# A nanobody on the loop and strands of pullulanase

The nanobody in this post covers a two-part surface on pullulanase from Bacillales. One part is a loop bearing proline, threonine, isoleucine and leucine. Beside it lies a set of strands where hydrophobic side chains mix with charged and polar ones.

The target sequence, possibly a single domain of the enzyme: MEITGHLIEEIIDPTGILEGQRYEFLLDIEVPEDDELYSEDGLSLRVLFYKDEKGSKILNYHFFFSDEKALDFALDEEEEKMVESYCRMNLPA

The starting nanobody: QWQLVESGGGLVQAGGSLRLSCTASGFTFSNFTMGWYRQTAGNEREWVAWITSSGRTKYADSVKGRFTISRDNAKNTVYLQMNSLKPEDTAVYYCAALDERFLWGPYEFYWGQGTPVTVSS

Modelled complex:
Amino acid sequence: MEITGHLIEEIIDPTGILEGQRYEFLLDIEVPEDDELYSEDGLSLRVLFYKDEKGSKILNYHFFFSDEKALDFALDEEEEKMVESYCRMNLPA
Amino acid sequence: QWQLVESGGGLVQAGGSLRLSCTASGFTFSNFTMGWYRQTAGNEREWVAWITSSGRTKYADSVKGRFTISRDNAKNTVYLQMNSLKPEDTAVYYCAALDERFLWGPYEFYWGQGTPVTVSS
């Protein structure tokens, strides 16, 4: 699994009192052609990413294809670490 | 499949107190910001209070110092202690829930059915 690009948007807190900052990442994902998640139209991962003064973490995620329907697939431990590191490195200053 | 059930509403004299409860089921309560709204006939729902999953609170100016929101995650319950009640507090009170982990674009609140509160002068 390889991350080849992204879009990022900060999530507006509707209550005004949630701790930290939240970002939606849309990640472009490449997988081998023999992978169950392979698609000619491409694979994406939507990530809700949290940051505060203590650190940052993934809150939620799902894979999707061009139809934007959430897929019931999980990241393994190494994949999750890679996604978390990528999102952390790409937060705004 | 999820459910929010309010209770504790009723008739009370001005200057009195009531405690509202809202019990949740069908979702992971500890991940949710919980709140209270109220509505009078012919008007939009008015925000009253929020309590986050971590216990941070915020109140509308009209209730600050008189109302206290609290939560008991072991009981999947949020409370609104209403003291020094005024006739202006007469409304249907609605429990609201917001999933802090599912803030994808447009937000959708979970709503209870409401519990009526009448404050007589």
């Amino acid at each position: 699994m390889e991350i080849t690009g992204h879009l990022i948007e900060e999530i507006i807190d509707p209550t005004g009192i949630l701790e930290g900052q939240r970002y939606e990442f849309l990640l472009d994902i490449e997988v081998p052609e023999d992978d169950e998640l392979y698609s000619e139209d491409g694979l994406s991962l939507r990530v809700l990413f949290y940051k505060d003064e203590k650190g940052s973490k993934i809150l939620n995620y799902h894979f999707f294809f061009s139809d934007e329907k959430a897929l019931d697939f999980a990241l393994d431990e190494e994949e999750e670490k890679m996604v978390e590191s990528y999102c952390r490195m790409n937060l705004p200053a | 499949q999820w459910q929010l059930v309010e209770s504790g509403g009723g008739l009370v004299q001005a200057g009195g107190s009531l405690r509202l409860s809202c019990t949740a089921s069908g979702f992971t309560f500890s991940n949710f910001t919980m709140g209270w709204y109220r509505q009078t006939a012919g008007n939009e729902r008015e925000w009253v209070a929020w309590i986050t999953s971590s216990g941070r609170t915020k109140y509308a100016d009209s209730v600050k110092g008189r109302f206290t929101i609290s939560r008991d995650n072991a009981k999947n319950t949020v409370y609104l202690q209403m003291n020094s009640l005024k006739p202006e507090d007469t409304a249907v009170y609605y429990c609201a829930a917001l999933d802090e982990r599912f803030l994808w674009g447009p937000y959708e609140f979970y709503w209870g059915q409401g519990t009526p509160v009448t404050v007589s002068s």

Numbering runs sequentially along each chain and follows no antibody scheme. Every structure and binding outcome here is computed, not measured.

At the start, the binder's CDR2 loop rests against target T15, I17, L18 and E19. Its CDR3 loop stretches from target P14 and L18 across to the strands, around E24, L48 and N60. Each trial alters the best design so far, called the template, and is compared with it.

## CDR3 on the strands, CDR2 on the loop

Might R101K and F102E, made together in CDR3, leave the nanobody binding more poorly? No, it is predicted to bind far better. Binder K101 keeps a backbone hydrogen bond to target N60 but loses arginine's bond to the backbone of target L59. Where F102 merely leaned on target N60, E102 hydrogen-bonds to N60 and H62. Glutamate plausibly suits this polar patch better, though neither change is tested alone. The pair enters the template.

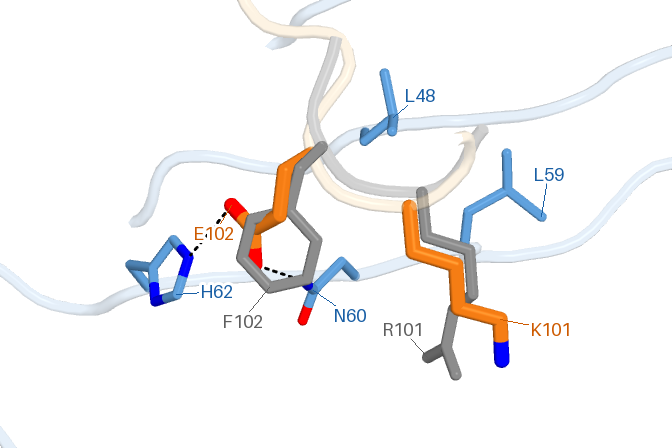
R101K and F102E beside target L48, L59, N60 and H62, with old side chains in gray, new ones in orange and target residues in blue. Each close-up shows one of several predicted models, with close polar atoms joined by dashes; the discussion ignores those that don't recur across predictions.

Does T57F in CDR2 raise affinity? It doesn't; predicted binding is flat. Threonine and phenylalanine alike only graze target I17, so the ring seems to find little to cover. Elsewhere, binder F109 loses its packing against target P14. The template keeps T57.

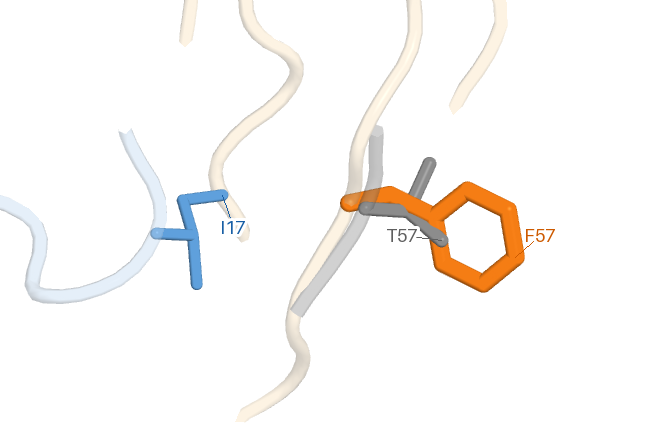
T57F next to target I17.

Could R56K, next door, boost binding? No, binding is expected to stay level. Binder R56 hydrogen-bonds to the backbone of target I17 and lies against E19, whereas lysine simply rests on I17. That hydrogen bond appears dispensable, but with no gain the template stands.

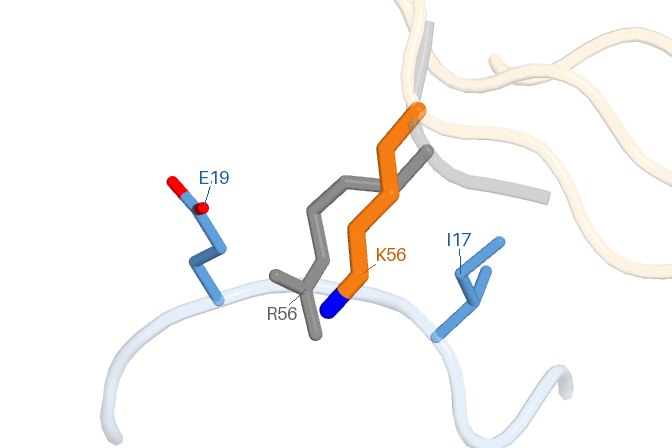
R56K with target I17 and E19.

## Around H62 and P14 of the target

What happens when CDR3 takes on E102H and G105Y? Predicted binding decreases. Histidine keeps glutamate's hydrogen bond to target N60 but drops the one to H62. Binder G105 skims target I11 and E24, and tyrosine only brushes R46 instead. Binder Y107 gains packing on target I11 and a hydrogen bond to the I12 backbone. Losing H62 may outweigh these gains, or the bulky Y105 may share the blame. Neither change is kept.

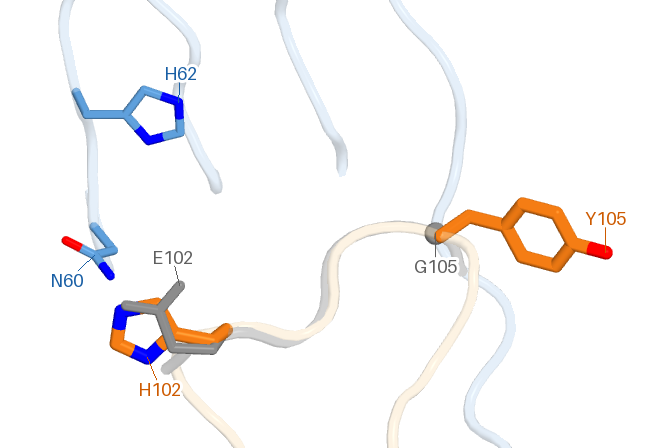
E102H and G105Y, shown with target N60 and H62.

Does F109Y in CDR3 weaken binding? No, modelled binding looks unaffected. Phenylalanine sits against target P14, while tyrosine hardly reaches it. Binder Y107 again picks up target I11 and the I12 backbone, perhaps offsetting the looser contact. F109 stays.

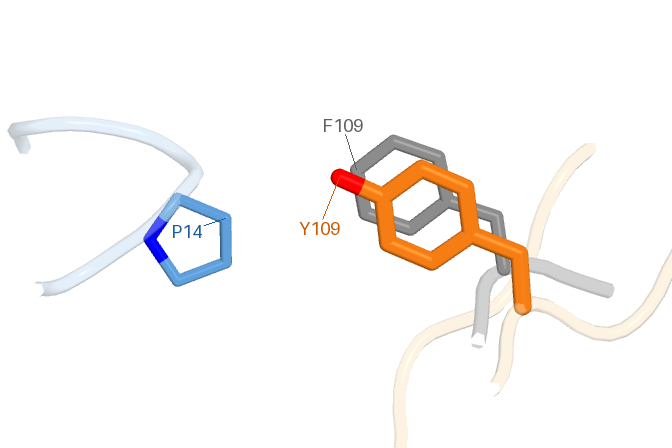
F109Y beside target P14.

## The target loop from I17 to E19

Does E100Y in CDR3 make the nanobody stick better? No, it is predicted to make binding far worse. Binder E100 lies against target L18, but the tyrosine variant cannot be placed reliably on the target, so there are no new contacts to explain the drop. A ring too bulky for the site is only a guess. The template keeps E100.

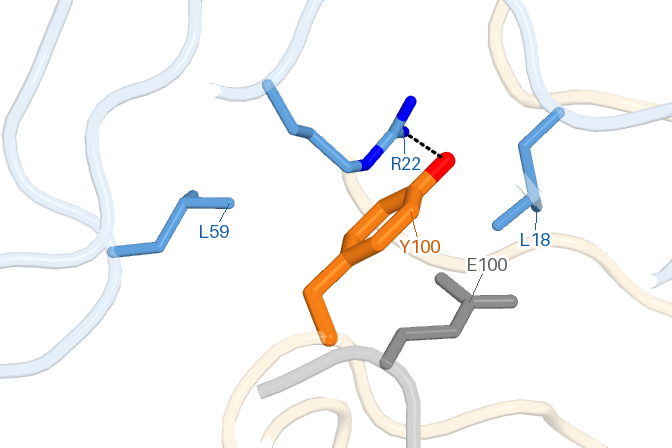
E100Y with target L18, R22 and L59.

Might the CDR2 change R56S be expected to reduce binding? No, predicted binding is similar. Serine gives up arginine's hydrogen bond to the target I17 backbone and its contact with E19, leaving a faint touch on I17. As with lysine, the result suggests those interactions add little overall. R56 remains.

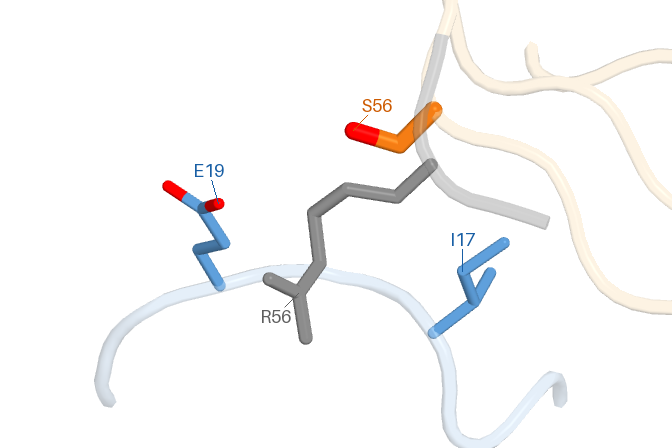
R56S near target I17 and E19.

## Across the strands and the neighboring loop

Do E102L and W104N in CDR3 raise affinity? They don't; they lower predicted affinity sharply. Leucine cannot form glutamate's hydrogen bonds to target N60 and H62, and only grazes L48. Binder W104 spreads across target E24, R46, V47, L48, N60 and H62, while asparagine just brushes R46.

Elsewhere, binder W50 gains target I17, binder Y107 gains target I11 and L18, and binder R56 loses its hydrogen bond. Stripping away so much strand contact probably causes the fall, though the cost cannot be split between the changes. Both are dropped.

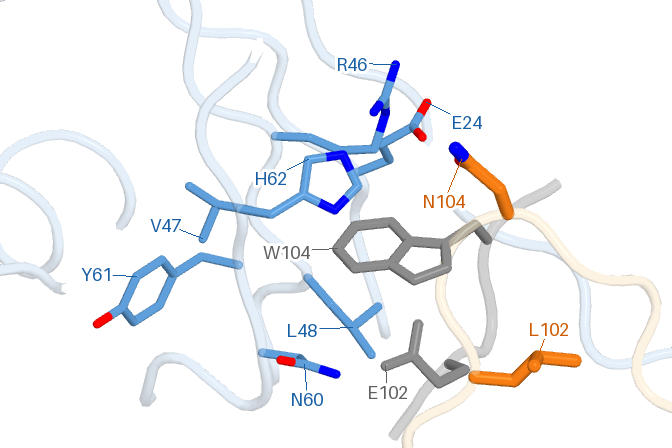
W104N and E102L with target E24, R46, V47, L48, N60, Y61 and H62.

Could T33S in CDR1, paired with R56W in CDR2, boost binding? No, the pair is expected to reduce it greatly. In the template, binder T33 lightly touches target T15 and L18, and R56 reaches target I17 and E19. The variant yields no trustworthy pose, so contacts cannot say which change does the harm. The template is unchanged.

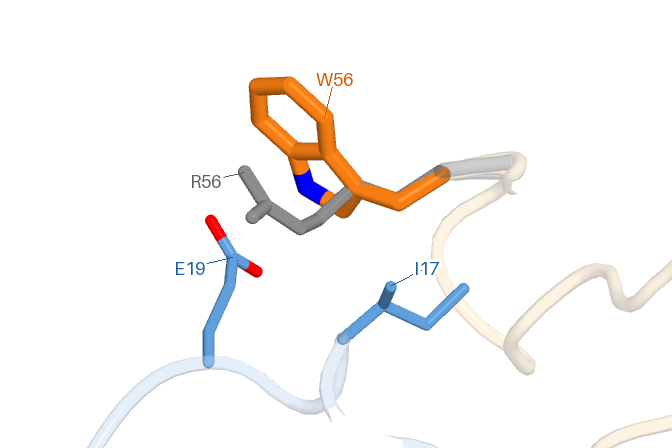
R56W near target I17 and E19, with the variant laid onto the earlier design's pose.

What happens with W104S and G105I in CDR3? Binding is expected to decrease. Serine makes no lasting contact where tryptophan covered the strands. Isoleucine, in place of glycine's faint touches, settles against target E9 and I11, and binder L103 gains target L48. The new packing may repay part of the loss of the large ring, but neither change is carried forward.

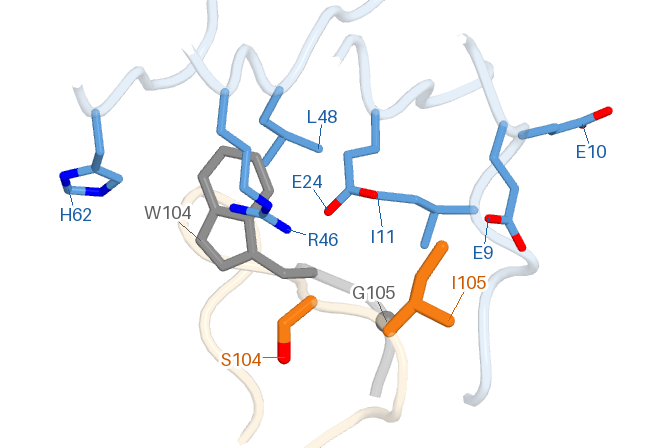
W104S and G105I among target E9, E10, I11, E24, R46, L48 and H62.

Do E102Y and L103M in CDR3 weaken binding? Yes, by prediction they do. Tyrosine rests on target N60 without glutamate's hydrogen bonds to N60 and H62. Methionine trades leucine's contact with target P14 for I11, L18 and R22. The result fits a preference for glutamate at binder position 102, although leaving P14 could also matter. The template keeps E102 and L103.

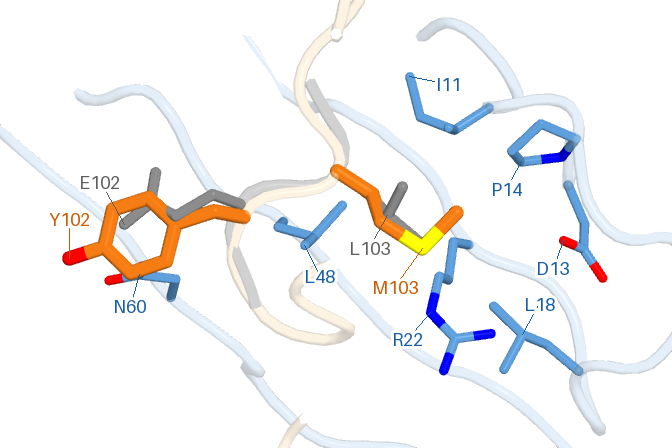
L103M and E102Y with target I11, D13, P14, L18, R22, L48 and N60.

## CDR1 and CDR2 beside the target loop

Does T33S alone make the binder stick better? No, computed binding gets worse. Serine grazes target T15 and L18 just as threonine does, so the contacts leave this unexplained. The drop is smaller than when R56W accompanies it, suggesting that tryptophan adds its own penalty in that pair. T33 stays.

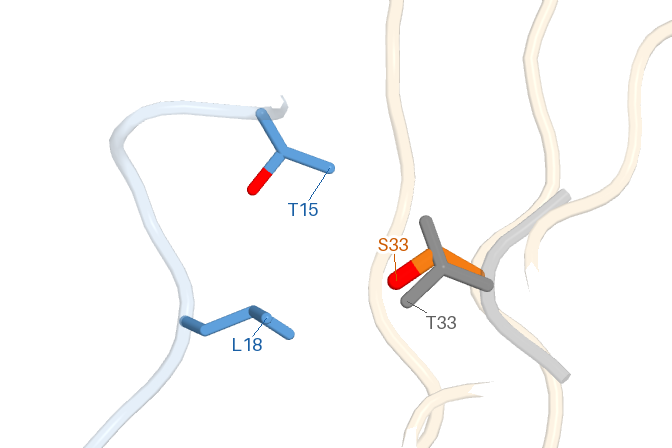
T33S beside target T15 and L18.

Might the T52S variant, altered in CDR2, bind more poorly? No, it is expected to bind better. Threonine touches target I17 and L18, and serine keeps only I17, but binder W50 now closes onto target I17 as well. Removing a methyl group may give the tryptophan room to settle against this hydrophobic side chain. S52 joins the template.

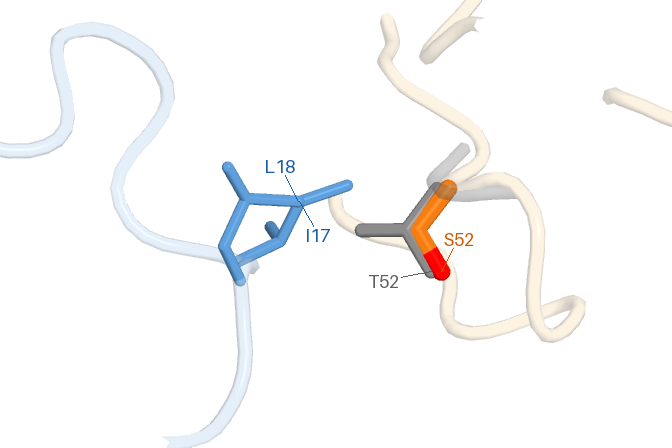
T52S with target I17 and L18.

Does combining S52I in CDR2 with W104V in CDR3 raise affinity? It doesn't; predicted affinity falls steeply. Isoleucine reaches target L18 as well as I17, while binder W50 loses I17, reversing the pattern seen with serine. Valine holds on to target E24, R46 and L48 but misses V47, N60 and H62. Crowding on the loop and thinner coverage of the strands could each contribute. Neither change is kept.

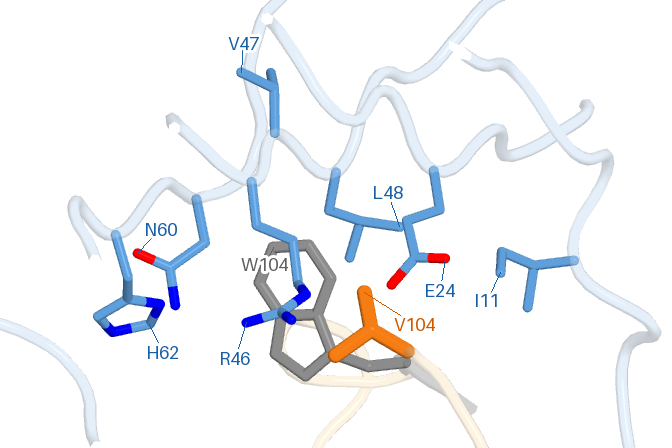
W104V facing target I11, E24, R46, V47, L48, N60 and H62.

## Target P14 and the nearby strands

Could L98W in CDR3 boost binding? No, predicted binding drops by a wide margin. Leucine sits on target P14, and tryptophan extends to T15 and L18 too, with binder T33 also gaining target T15. However, binder E102 loses its hydrogen bonds to target N60 and H62, and binder Y107 leaves P14. The larger ring seems to win local contact by disturbing the rest of CDR3. L98 remains.

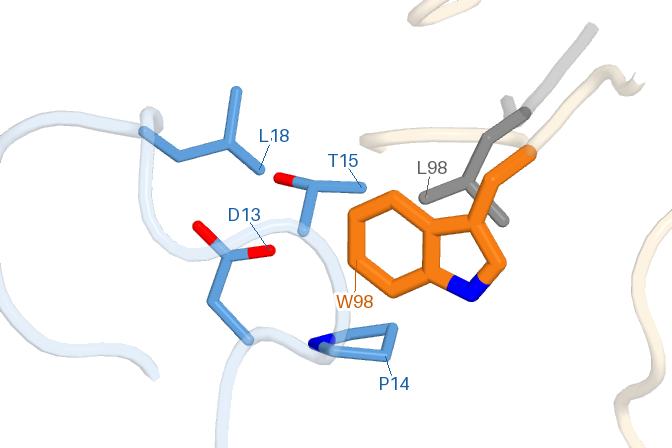
L98W against target D13, P14, T15 and L18.

What happens when G105V and P106R go into CDR3? Predicted binding increases greatly. Glycine only skims target I11, E24 and R46, whereas valine nestles against E9 and E24 and hydrogen-bonds to E24 through its own backbone. Binder L103 gains packing on target I11 and P14, while binder W104 lets go of target N60.

Neither proline nor arginine at 106 makes sustained contact with the target. Valine is the visible contributor, but removing a rigid proline may let CDR3 reshape, so the credit belongs to the pair. Both enter the template.

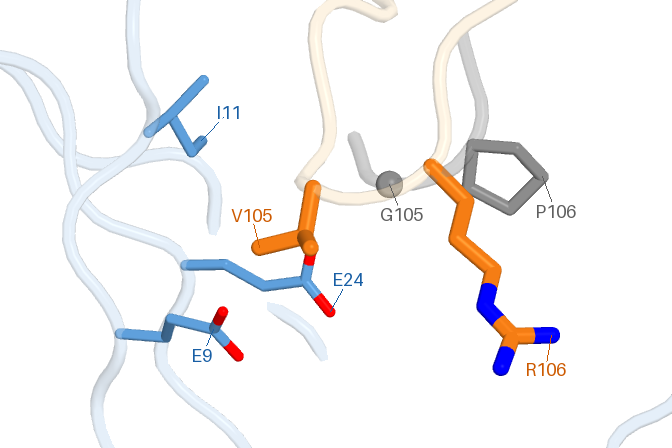
G105V and P106R, shown with target E9, I11 and E24.

Do S52V in CDR2 and L103Q in CDR3 weaken binding? Yes, a large loss is predicted. In the template, S52 meets target I17 and L103 covers target I11 and P14. No dependable pose emerges for the variant, so any explanation is tentative: valine restores a branched side chain at 52, and glutamine brings a polar group to a hydrophobic contact. The template stands.

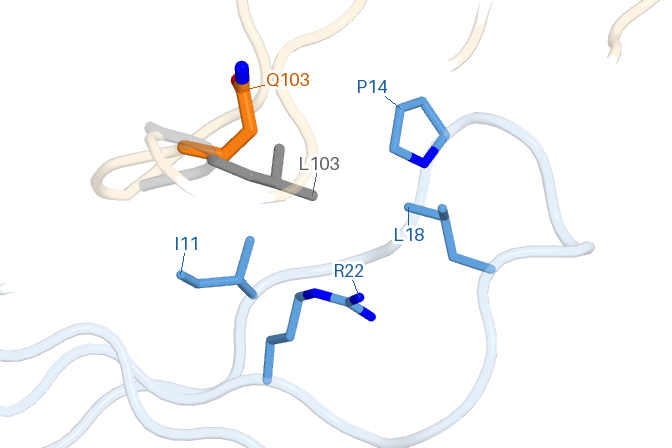
L103Q with target I11, P14, L18 and R22.

Do T33V in CDR1 and L98I in CDR3 make the nanobody stick better? No, they are expected to make binding worse. Valine presses against target T15, I17 and L18, which threonine only brushes. Isoleucine exchanges leucine's packing on target P14 for glancing contact with P14 and T15. The looser fit on P14 or the loss of threonine's hydroxyl could be responsible. Neither change is adopted.

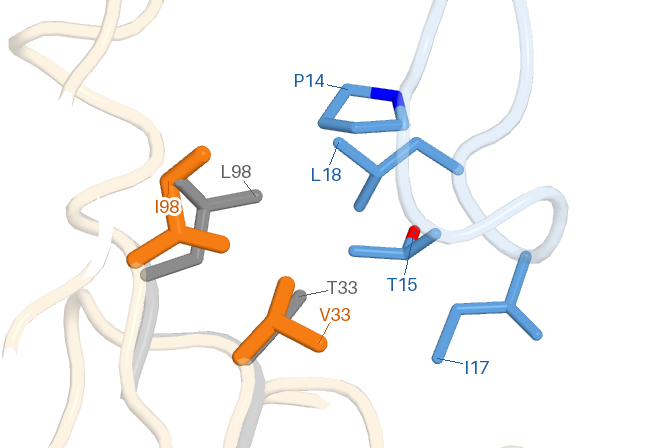
T33V and L98I beside target P14, T15, I17 and L18.

## The whole interface

The best design in the series carries T52S, R101K, F102E, G105V and P106R. It is predicted to bind far better than the start, and its interface is modelled with confidence.

Its sequence: QWQLVESGGGLVQAGGSLRLSCTASGFTFSNFTMGWYRQTAGNEREWVAWISSSGRTKYADSVKGRFTISRDNAKNTVYLQMNSLKPEDTAVYYCAALDEKELWVRYEFYWGQGTPVTVSS

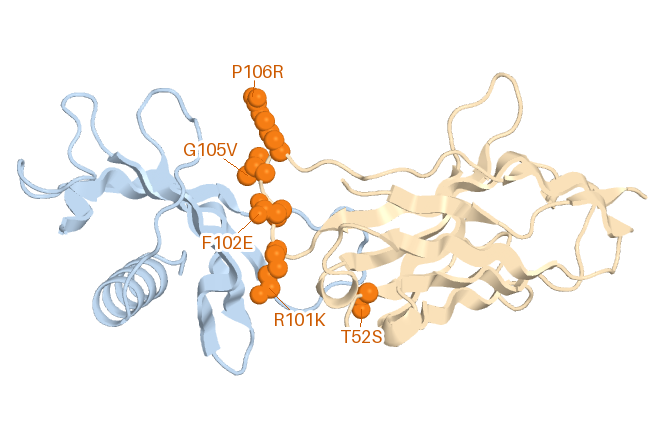
The final complex, with the target in pale blue, the binder in pale orange and side chains that differ from the start as orange spheres.

On the strands, the predictions favor glutamate at binder position 102, hydrogen-bonding to target N60 and H62, and a broad tryptophan at 104, covering target E24, R46, V47, L48 and H62. They also favor valine at 105 against target E9 and E24. All of this evidence comes from paired changes, so E102 is best kept with K101, and V105 with R106.

On the target loop, they favor leucines at binder positions 98 and 103 around P14, and a small serine at 52 alongside W50 on target I17. Threonine at 33 and glutamate at 100 are worth keeping despite their modest contacts. There is more freedom at 56, which accepts lysine or serine, at 57, which accepts phenylalanine, and at 109, which accepts tyrosine.

The predictions argue against large aromatics at 98 or 100, and against combinations that shrink W104, replace E102 or put tryptophan at 56. Extra contact with the loop is not expected to pay when it costs the binder its hold on the strands.